# A minibinder against an actinomycete phosphopantetheine-binding protein, swap by swap

The surface that the binder covered was a mostly helical patch, with a phenylalanine, a leucine and valines at its center and acidic side chains and an arginine around them. It belonged to a phosphopantetheine-binding protein from Actinomycetes, and the sequence used may be a single domain of that protein.

Target sequence: MSVSTDELITEITGIVAEELGVSTEAVSPDADLRAVEGADSVKVLRVIARIERAHDVELEDEEVFGASTVREVAEVLQRALAETAAV

Starting minibinder, 90 residues long: SPLRVAIMIALFVKKQRVRREIVRLKEEGVPAEVLEKKIRESVEQIKKEMREEIESMGIEGEKLKQAALNFAERDADNFEESMKRLARSN

Here is the predicted structure of the unmutated complex.
């Protein structure tokens, strides 16, 4: 039973909106997270840390550095969850 | 991750220094066009310093090093746009 990408996008959008102090409507899944008003690298990395805590996973630095959108973060997370479940 | 933390701190410190300087100049009445030039120059300096610091960190793996370099450069570009908006605001 894998979590769908759309479900992850919804969850991550909420975390981003909360961290940046904006509405979820201001966070497009395909727009650069750093272009959202209020964004900076510290807040983006805090979003990643919150996601890691919520799902009890450690995301790879290379993938974290390369992810620019909510959809991309969701894809990274989905892969990490699949790796954990494969045991 | 120690690498994420190191890069995050380095960017934060450099951006805060530039932000304070630009806010000060804006409060002194420096025209937006002059502020934007100062912002561009300062961001180029941030990029240079970040490139040097990341290269010195001894990151194993060329792909990981390039990802970190790209992350820092992209962050500096977004900061530049944010600061230009500040300079243009009333």
């Amino acid at each position: 039973m894998s979590v769908s990408t759309d479900e992850l996008i919804t969850e991550i959008t909420g975390i981003v909106a909360e961290e940046l102090g904006v509405s979820t409507e201001a966070v497009s899944p395909d727009a650069d997270l750093r272009a959202v008003e209020g964004a900076d690298s510290v807040k983006v990395l805090r979003v990643i840390a919150r996601i890691e805590r919520a799902h009890d996973v450690e995301l790879e630095d290379e993938e974290v550095f390369g992810a620019s959108t909510v959809r991309e973060v969701a894809e990274v997370l989905q892969r990490a969850l699949a790796e954990t479940a494969a045991v | 991750s120690p690498l994420r933390v190191a890069i995050m701190i380095a960017l934060f410190v450099k951006k805060q220094r530039v932000r304070r300087e630009i806010v000060r100049l804006k409060e002194e009445g420096v025209p937006a066009e002059v502020l934007e030039k100062k912002i561009r120059e300062s961001v180029e300096q941030i990029k240079k310093e970040m490139r040097e610091e990341i290269e010195s960190m001894g990151i194993e793996g060329e792909k990981l090093k390039q990802a970190a370099l790209n992350f820092a450069e992209r962050d500096a570009d977004n900061f530049e746009e944010s600061m230009k908006r500040l300079a243009r605001s009333n």

The binder met this patch with its first and third helices. Each mutant was made from the best design so far, called the template, and compared with it. All structures and outcomes here were computed, so they are plausible predictions that no experiment has checked.

## F71V

Binder Phe71, in the third helix, lay against target Arg34 and Phe65. Following the swap to valine, the target was predicted to be bound less well than by the template. Val71 still reached Phe65 but lost Arg34, which suggested that it was too short to span the two. The template kept Phe71.

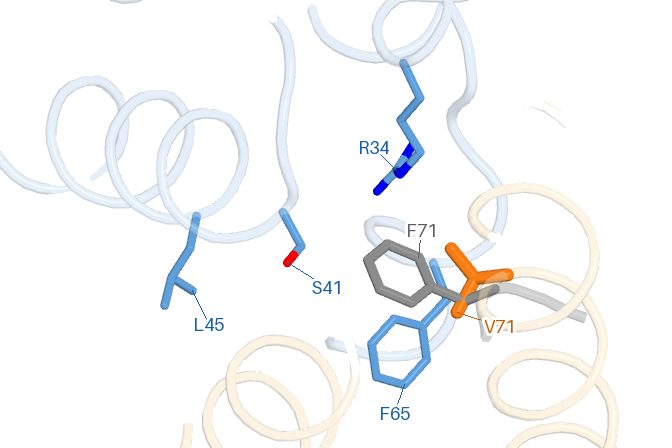
F71V beside target Arg34 and Phe65, with the old side chain in gray, the new one in orange and target residues in blue. Dashes in these pictures mark polar contacts in a single prediction; only those that persist from model to model count as bonds in the text.

## R85H

Binder Arg85, late in the third helix, had no lasting contact with the target. Put simply, histidine made the modelled binder stick about as before. His85 found no steady partner either, the likely reason it mattered so little, and the swap was not kept.

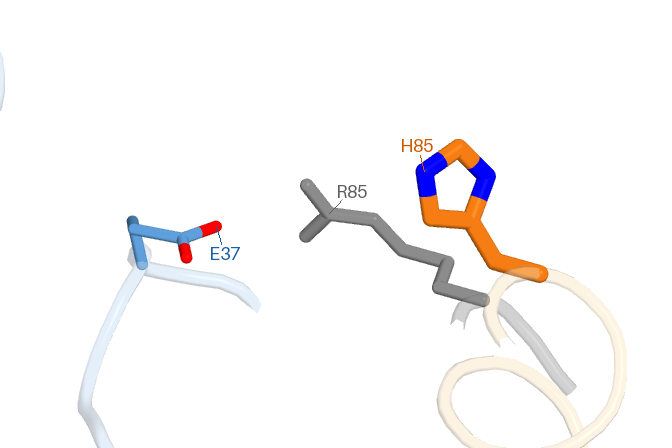
R85H, shown with target Glu37.

## M8F

Binder Met8, in the first helix, rested on target Leu45. When the binder carried phenylalanine there, its predicted affinity rose, and this mutant became the template.

The ring touched target Ser41, Val44 and Phe65 as well as Leu45. Binder Phe12 also gained contact with target Asp40, while binder Arg4 and Lys63 parted from target Phe65 and Glu62, respectively. A broad, rigid ring probably filled this largely nonpolar spot more fully than flexible methionine had.

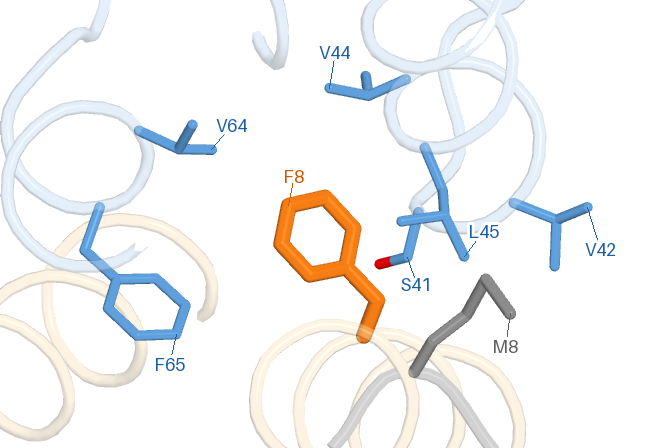
M8F among target Ser41, Val44, Leu45 and Phe65.

## L11A

Binder Leu11, in the first helix, only grazed target Ser41. With alanine in its place, the target was expected to be bound about as well as by the template. Ala11 made the same glancing contact, so leucine's extra carbons had apparently contributed little. The template was unchanged.

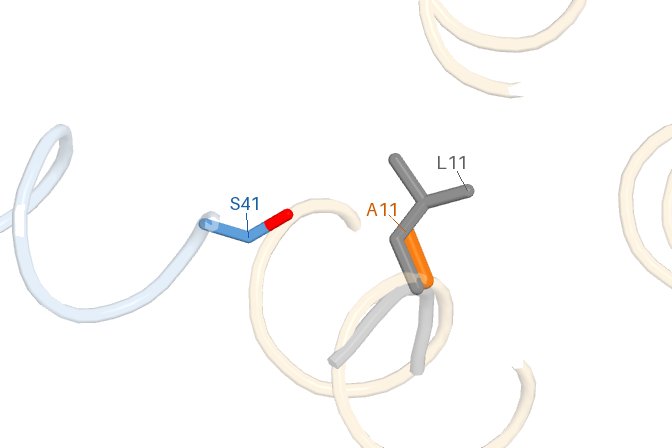
L11A next to target Ser41.

## R4K/F8Y

In the first helix, binder Arg4 formed salt bridges with target Glu52 and Asp61, hydrogen-bonded to the backbone of Leu59 and leaned on Leu45 and Val64. Binder Phe8 sat among target Ser41, Val44, Leu45 and Phe65. In short, lysine and tyrosine together were predicted to make the binder stick far less tightly, and both were dropped.

The mutant could not be placed reliably on the target, so its contacts were unknown. Lysine cannot reproduce arginine's fan of hydrogen bonds, and tyrosine may have pushed a hydroxyl into nonpolar surroundings, but either swap or both could have been responsible.

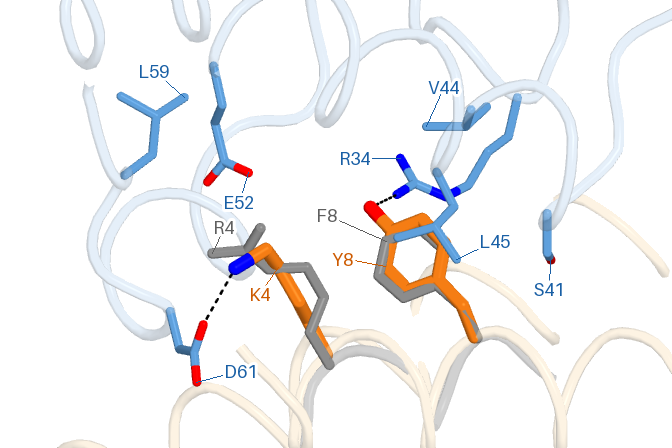
R4K/F8Y with target Val44, Leu45, Glu52, Leu59 and Asp61.

## F12L

Binder Phe12, in the first helix, covered target Asp40 and Val42. With leucine there, the computed affinity fell, and the template stood. Leu12 merely brushed target Ser41 and Val42, probably lacking the reach and flat face of the ring.

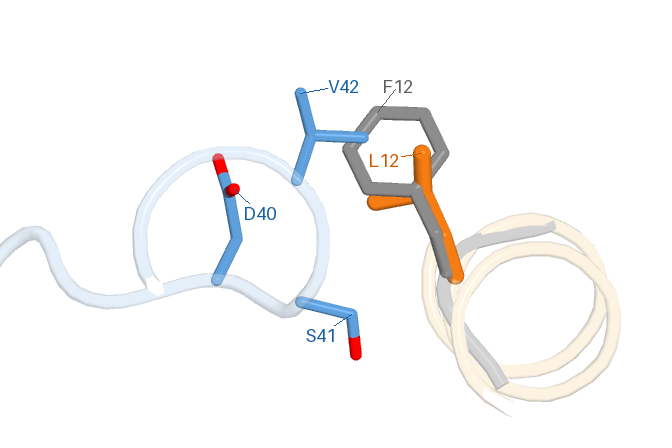
F12L beside target Asp40, Ser41 and Val42.

## F8Q/F12I

This mutant replaced binder Phe8, which touched target Ser41, Val44, Leu45 and Phe65, and binder Phe12, which touched Asp40 and Val42. Following these swaps, the target was predicted to be bound more weakly, and neither was kept.

Gln8 met target Val42 and Leu45, and Ile12 only Val42. Some contacts appeared elsewhere, but binder Lys15 lost its hydrogen bond to target Ser41, and binder Asp75 its salt bridge to target Arg34. Reduced nonpolar coverage was a plausible cause, though the cost could not be divided between the swaps.

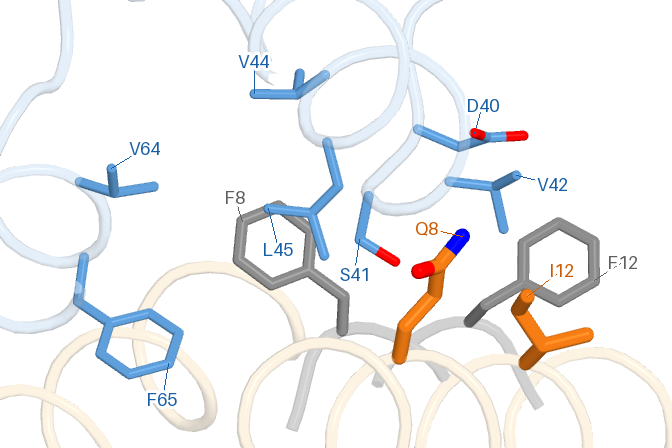
F8Q/F12I with target Asp40, Val42, Val44, Leu45 and Phe65.

## A68L

Binder Ala68, in the third helix, sat directly against target Phe65. Simply put, leucine made the modelled binder stick far less tightly, so alanine stayed.

Leu68 still touched Phe65, and binder Arg4 now did too, but binder Leu3 and Leu64 lost that ring, and binder Ala67 lost target Glu62. The larger side chain probably acted as a wedge where a methyl group had let its neighbors close in.

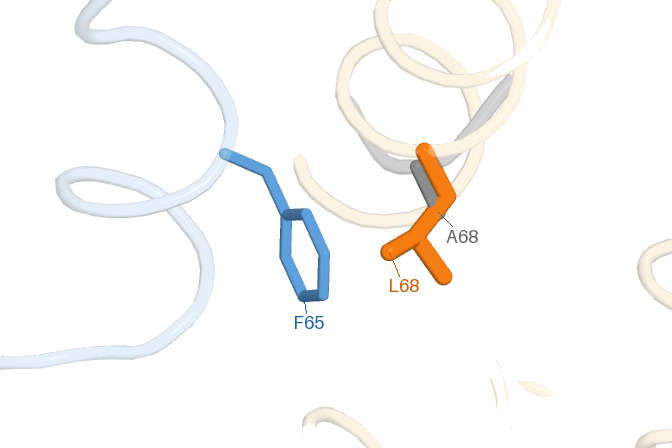
A68L against target Phe65.

## R74I/N78E

In the third helix, binder Arg74 hydrogen-bonded to target Ser68 and the backbone of Phe65, close to the like charge of target Arg34. Binder Asn78 hydrogen-bonded to target Asp32. When the binder carried isoleucine and glutamate instead, its predicted affinity fell sharply, and the pair was discarded.

Those hydrogen bonds disappeared. Both new residues touched target Arg34, and Glu78 also met Asp40 and bonded to the backbone of Ser41. Placing a carboxylate near the target's aspartates may have been costly, but neither swap was tested alone.

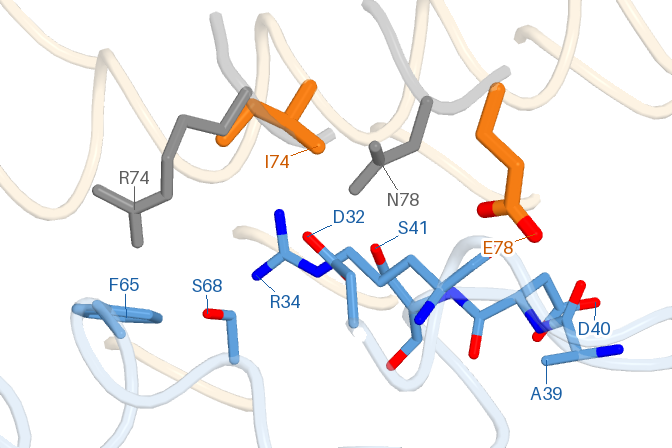
R74I/N78E with target Asp32, Arg34, Asp40, Ser41 and Ser68.

## F8V/L64Y

Binder Phe8 contacted target Ser41, Val44, Leu45 and Phe65, while binder Leu64, in the third helix, lay across Asp61, Glu62 and Phe65. After the swaps to valine and tyrosine, the target was expected to be bound less well than by the template, which was retained.

Val8 picked up target Val42 but missed Val44 and Phe65. Tyr64 hydrogen-bonded to target Asp61 but left Glu62, and binder Leu3 came off Phe65. Either swap could have loosened the fit around that ring.

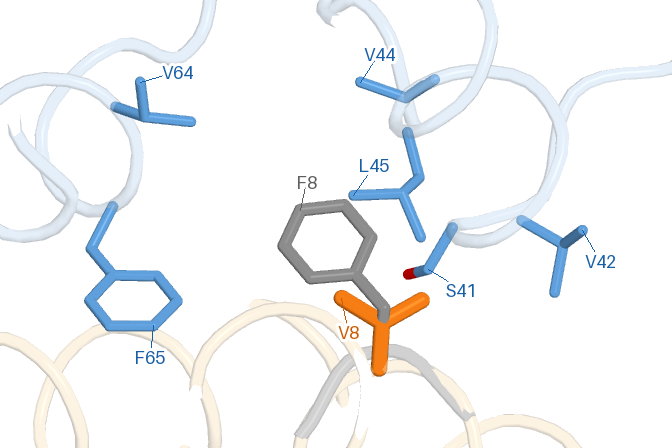
F8V among target Ser41, Val42, Val44, Leu45 and Phe65.

## L3I

Binder Leu3, early in the first helix, touched target Phe65. In plain terms, isoleucine was predicted to leave the binder sticking much as before. Ile3 kept the contact, apparently an adequate substitute of the same size and nonpolar character. The template kept leucine.

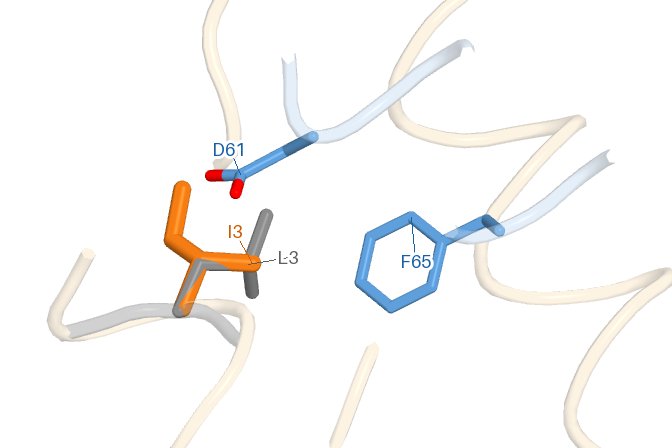
L3I near target Asp61 and Phe65.

## L64W

Binder Leu64, lying on target Asp61, Glu62 and Phe65, was swapped for tryptophan. With this side chain, the binder's computed affinity dropped steeply, and the template stood. No dependable bound arrangement emerged, so contacts could not explain the result, although the bulky indole may not have fitted.

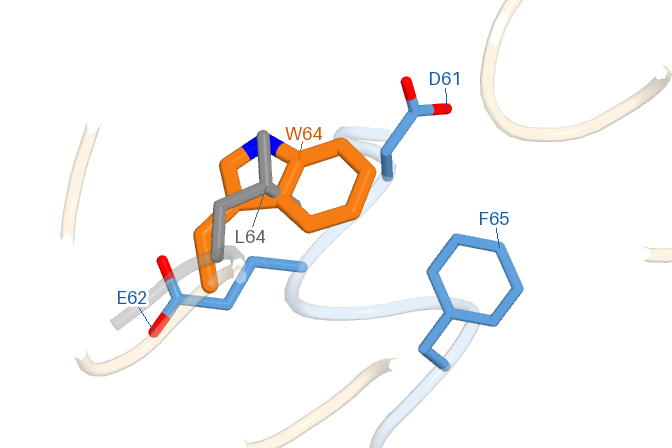
L64W with target Asp61, Glu62 and Phe65.

## F8T/F12W

Threonine replaced binder Phe8, which met target Ser41, Val44, Leu45 and Phe65, and tryptophan replaced binder Phe12, which met Asp40 and Val42. Following both swaps, the target was predicted to be held less well, and neither went forward.

Thr8 reached target Ser41, Val42 and Leu45, and Trp12 only Val42. Binder Arg74 also lost its bond to the backbone of target Phe65, and binder Asp75 let go of target Arg34. A larger ring at one position seemingly could not make up for a smaller side chain at the other, though their separate effects were unknown.

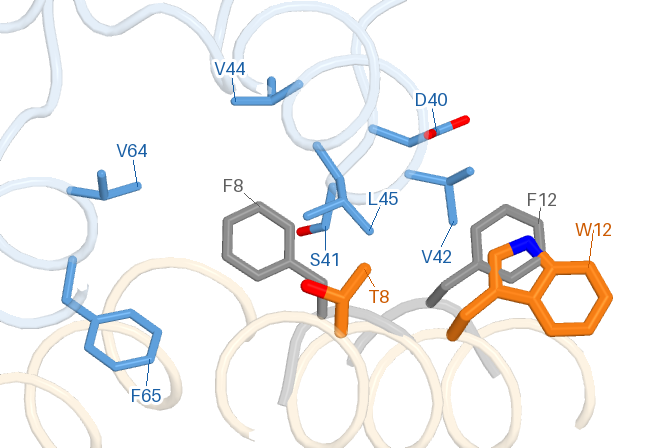
F8T/F12W with target Asp40, Ser41, Val42, Leu45 and Phe65.

## N78L

Binder Asn78 made a hydrogen bond to Asp32, in a target loop. Put simply, leucine made the modelled binder stick more tightly, and the template now carried M8F/N78L.

Leu78 rested on target Asp32 and Arg34. Binder Arg74 traded its hydrogen bonds for a salt bridge with Asp32 and contact with Arg34, and a backbone hydrogen bond joined binder Phe71 to Arg34. Charged side chains have carbon stems that leucine can cover, and this packing, along with the rearranged neighbors, probably outweighed the lost bonds.

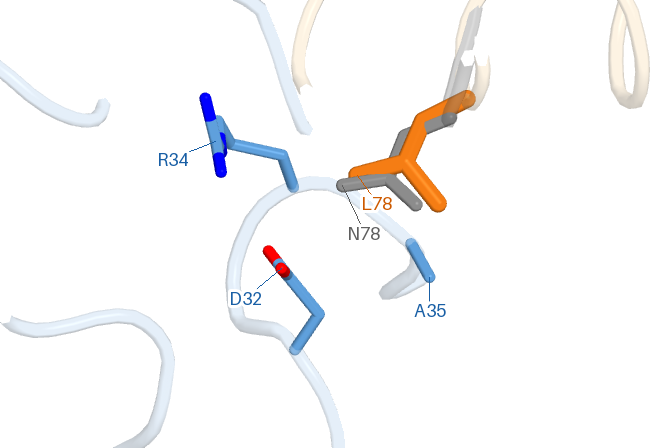
N78L beside target Asp32, Arg34 and Ala35.

## R74Q

Binder Arg74 now paired with target Asp32 while lying against the similarly charged Arg34. When the binder carried glutamine there, its predicted affinity held roughly steady, and the template kept arginine.

Gln74 hydrogen-bonded to target Arg34, while binder Asp75 lost its salt bridge to that residue. The new bond and the relief of repulsion may have offset the lost charge pairs.

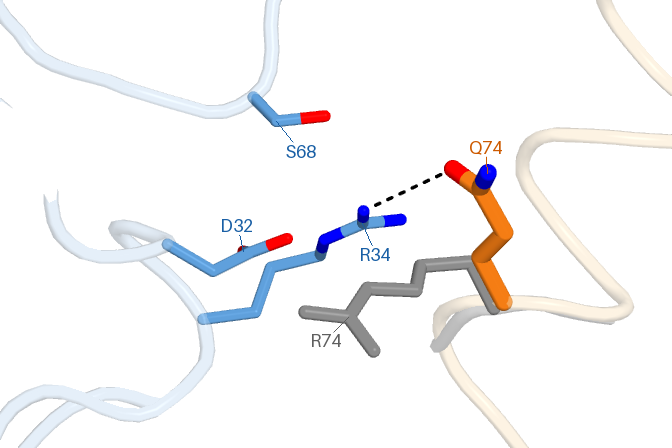
R74Q with target Asp32, Arg34 and Ser68.

## F12Y/K15E

In the first helix, binder Phe12 lay on target Asp40 and Val42, and binder Lys15 hydrogen-bonded to target Ser41. Following the swaps to tyrosine and glutamate, the target was predicted to be bound better, and both entered the template.

Tyr12 kept the same partners, Glu15 only skimmed Ser41, and binder Arg74 no longer rested on target Arg34. These contacts did not explain the gain, and neither swap could be credited alone.

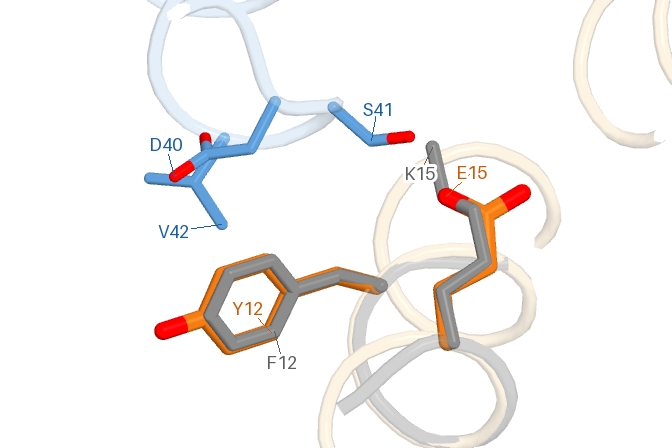
F12Y/K15E beside target Asp40, Ser41 and Val42.

## L64Y

Binder Leu64, still against target Asp61, Glu62 and Phe65, was swapped for tyrosine, this time on its own. In short, the swap was predicted to make the binder stick less tightly, and leucine stayed.

Tyr64 again bonded to target Asp61 and left Glu62. Despite some new contacts along the first helix, binder Leu3 and Ala67 lost target Phe65, and binder Arg4 lost target Val64. Taken with the tryptophan mutant, this suggested that large rings crowded the site.

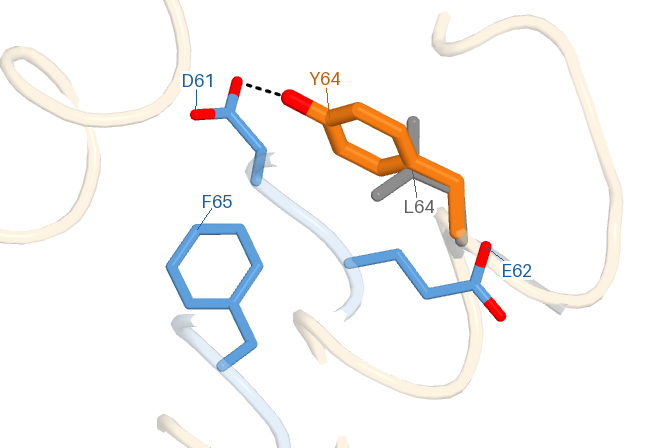
L64Y with target Asp61, Glu62 and Phe65.

## M8F/F12Y/K15E/N78L

The best design overall carried these four swaps. It was predicted to bind far better than the starting design, and its interface was modelled with confidence.

Final sequence: SPLRVAIFIALYVKEQRVRREIVRLKEEGVPAEVLEKKIRESVEQIKKEMREEIESMGIEGEKLKQAALNFAERDADLFEESMKRLARSN

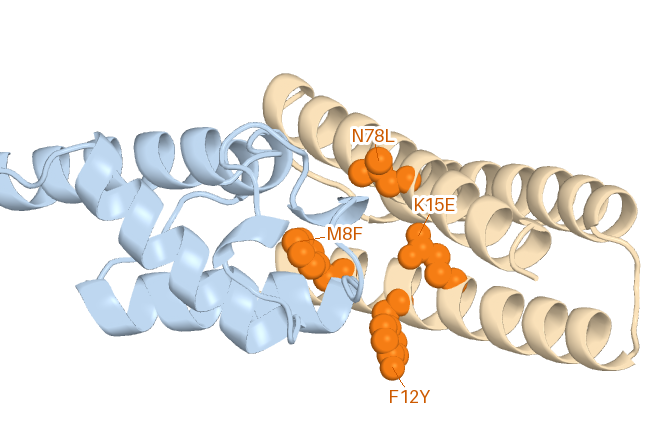
The whole final complex, with the target in pale blue, the binder in pale orange and the side chains of M8F/F12Y/K15E/N78L as orange spheres.

## What this target wants from a binder

The predictions favored a close nonpolar fit around target Phe65, supplied by binder Leu3, Ile7, Phe8, Leu64, Ala67, Ala68 and Phe71. Size had to match the position: phenylalanine at 8 and 71, leucine at 64, alanine at 68, and either leucine or isoleucine at 3. Beside this cluster, binder Arg4 paired with target Glu52 and Asp61, although its contribution was never isolated.

Toward the target's loops, the models favored leucine at binder position 78, against Asp32 and Arg34, and a ring at 12, over Asp40 and Val42. That ring could be phenylalanine or, in the better combination, tyrosine alongside binder Glu15. Binder positions 11, 74 and 85 each tolerated the swap tried there alone.

The predictions argued against added bulk at binder positions 64 and 68, and against smaller aliphatic side chains at 12 and 71. Every pair of swaps that removed Phe8 also fared poorly, as did R74I/N78E. A new hydrogen bond was no guarantee of better predicted binding when it came with a looser fit around target Phe65.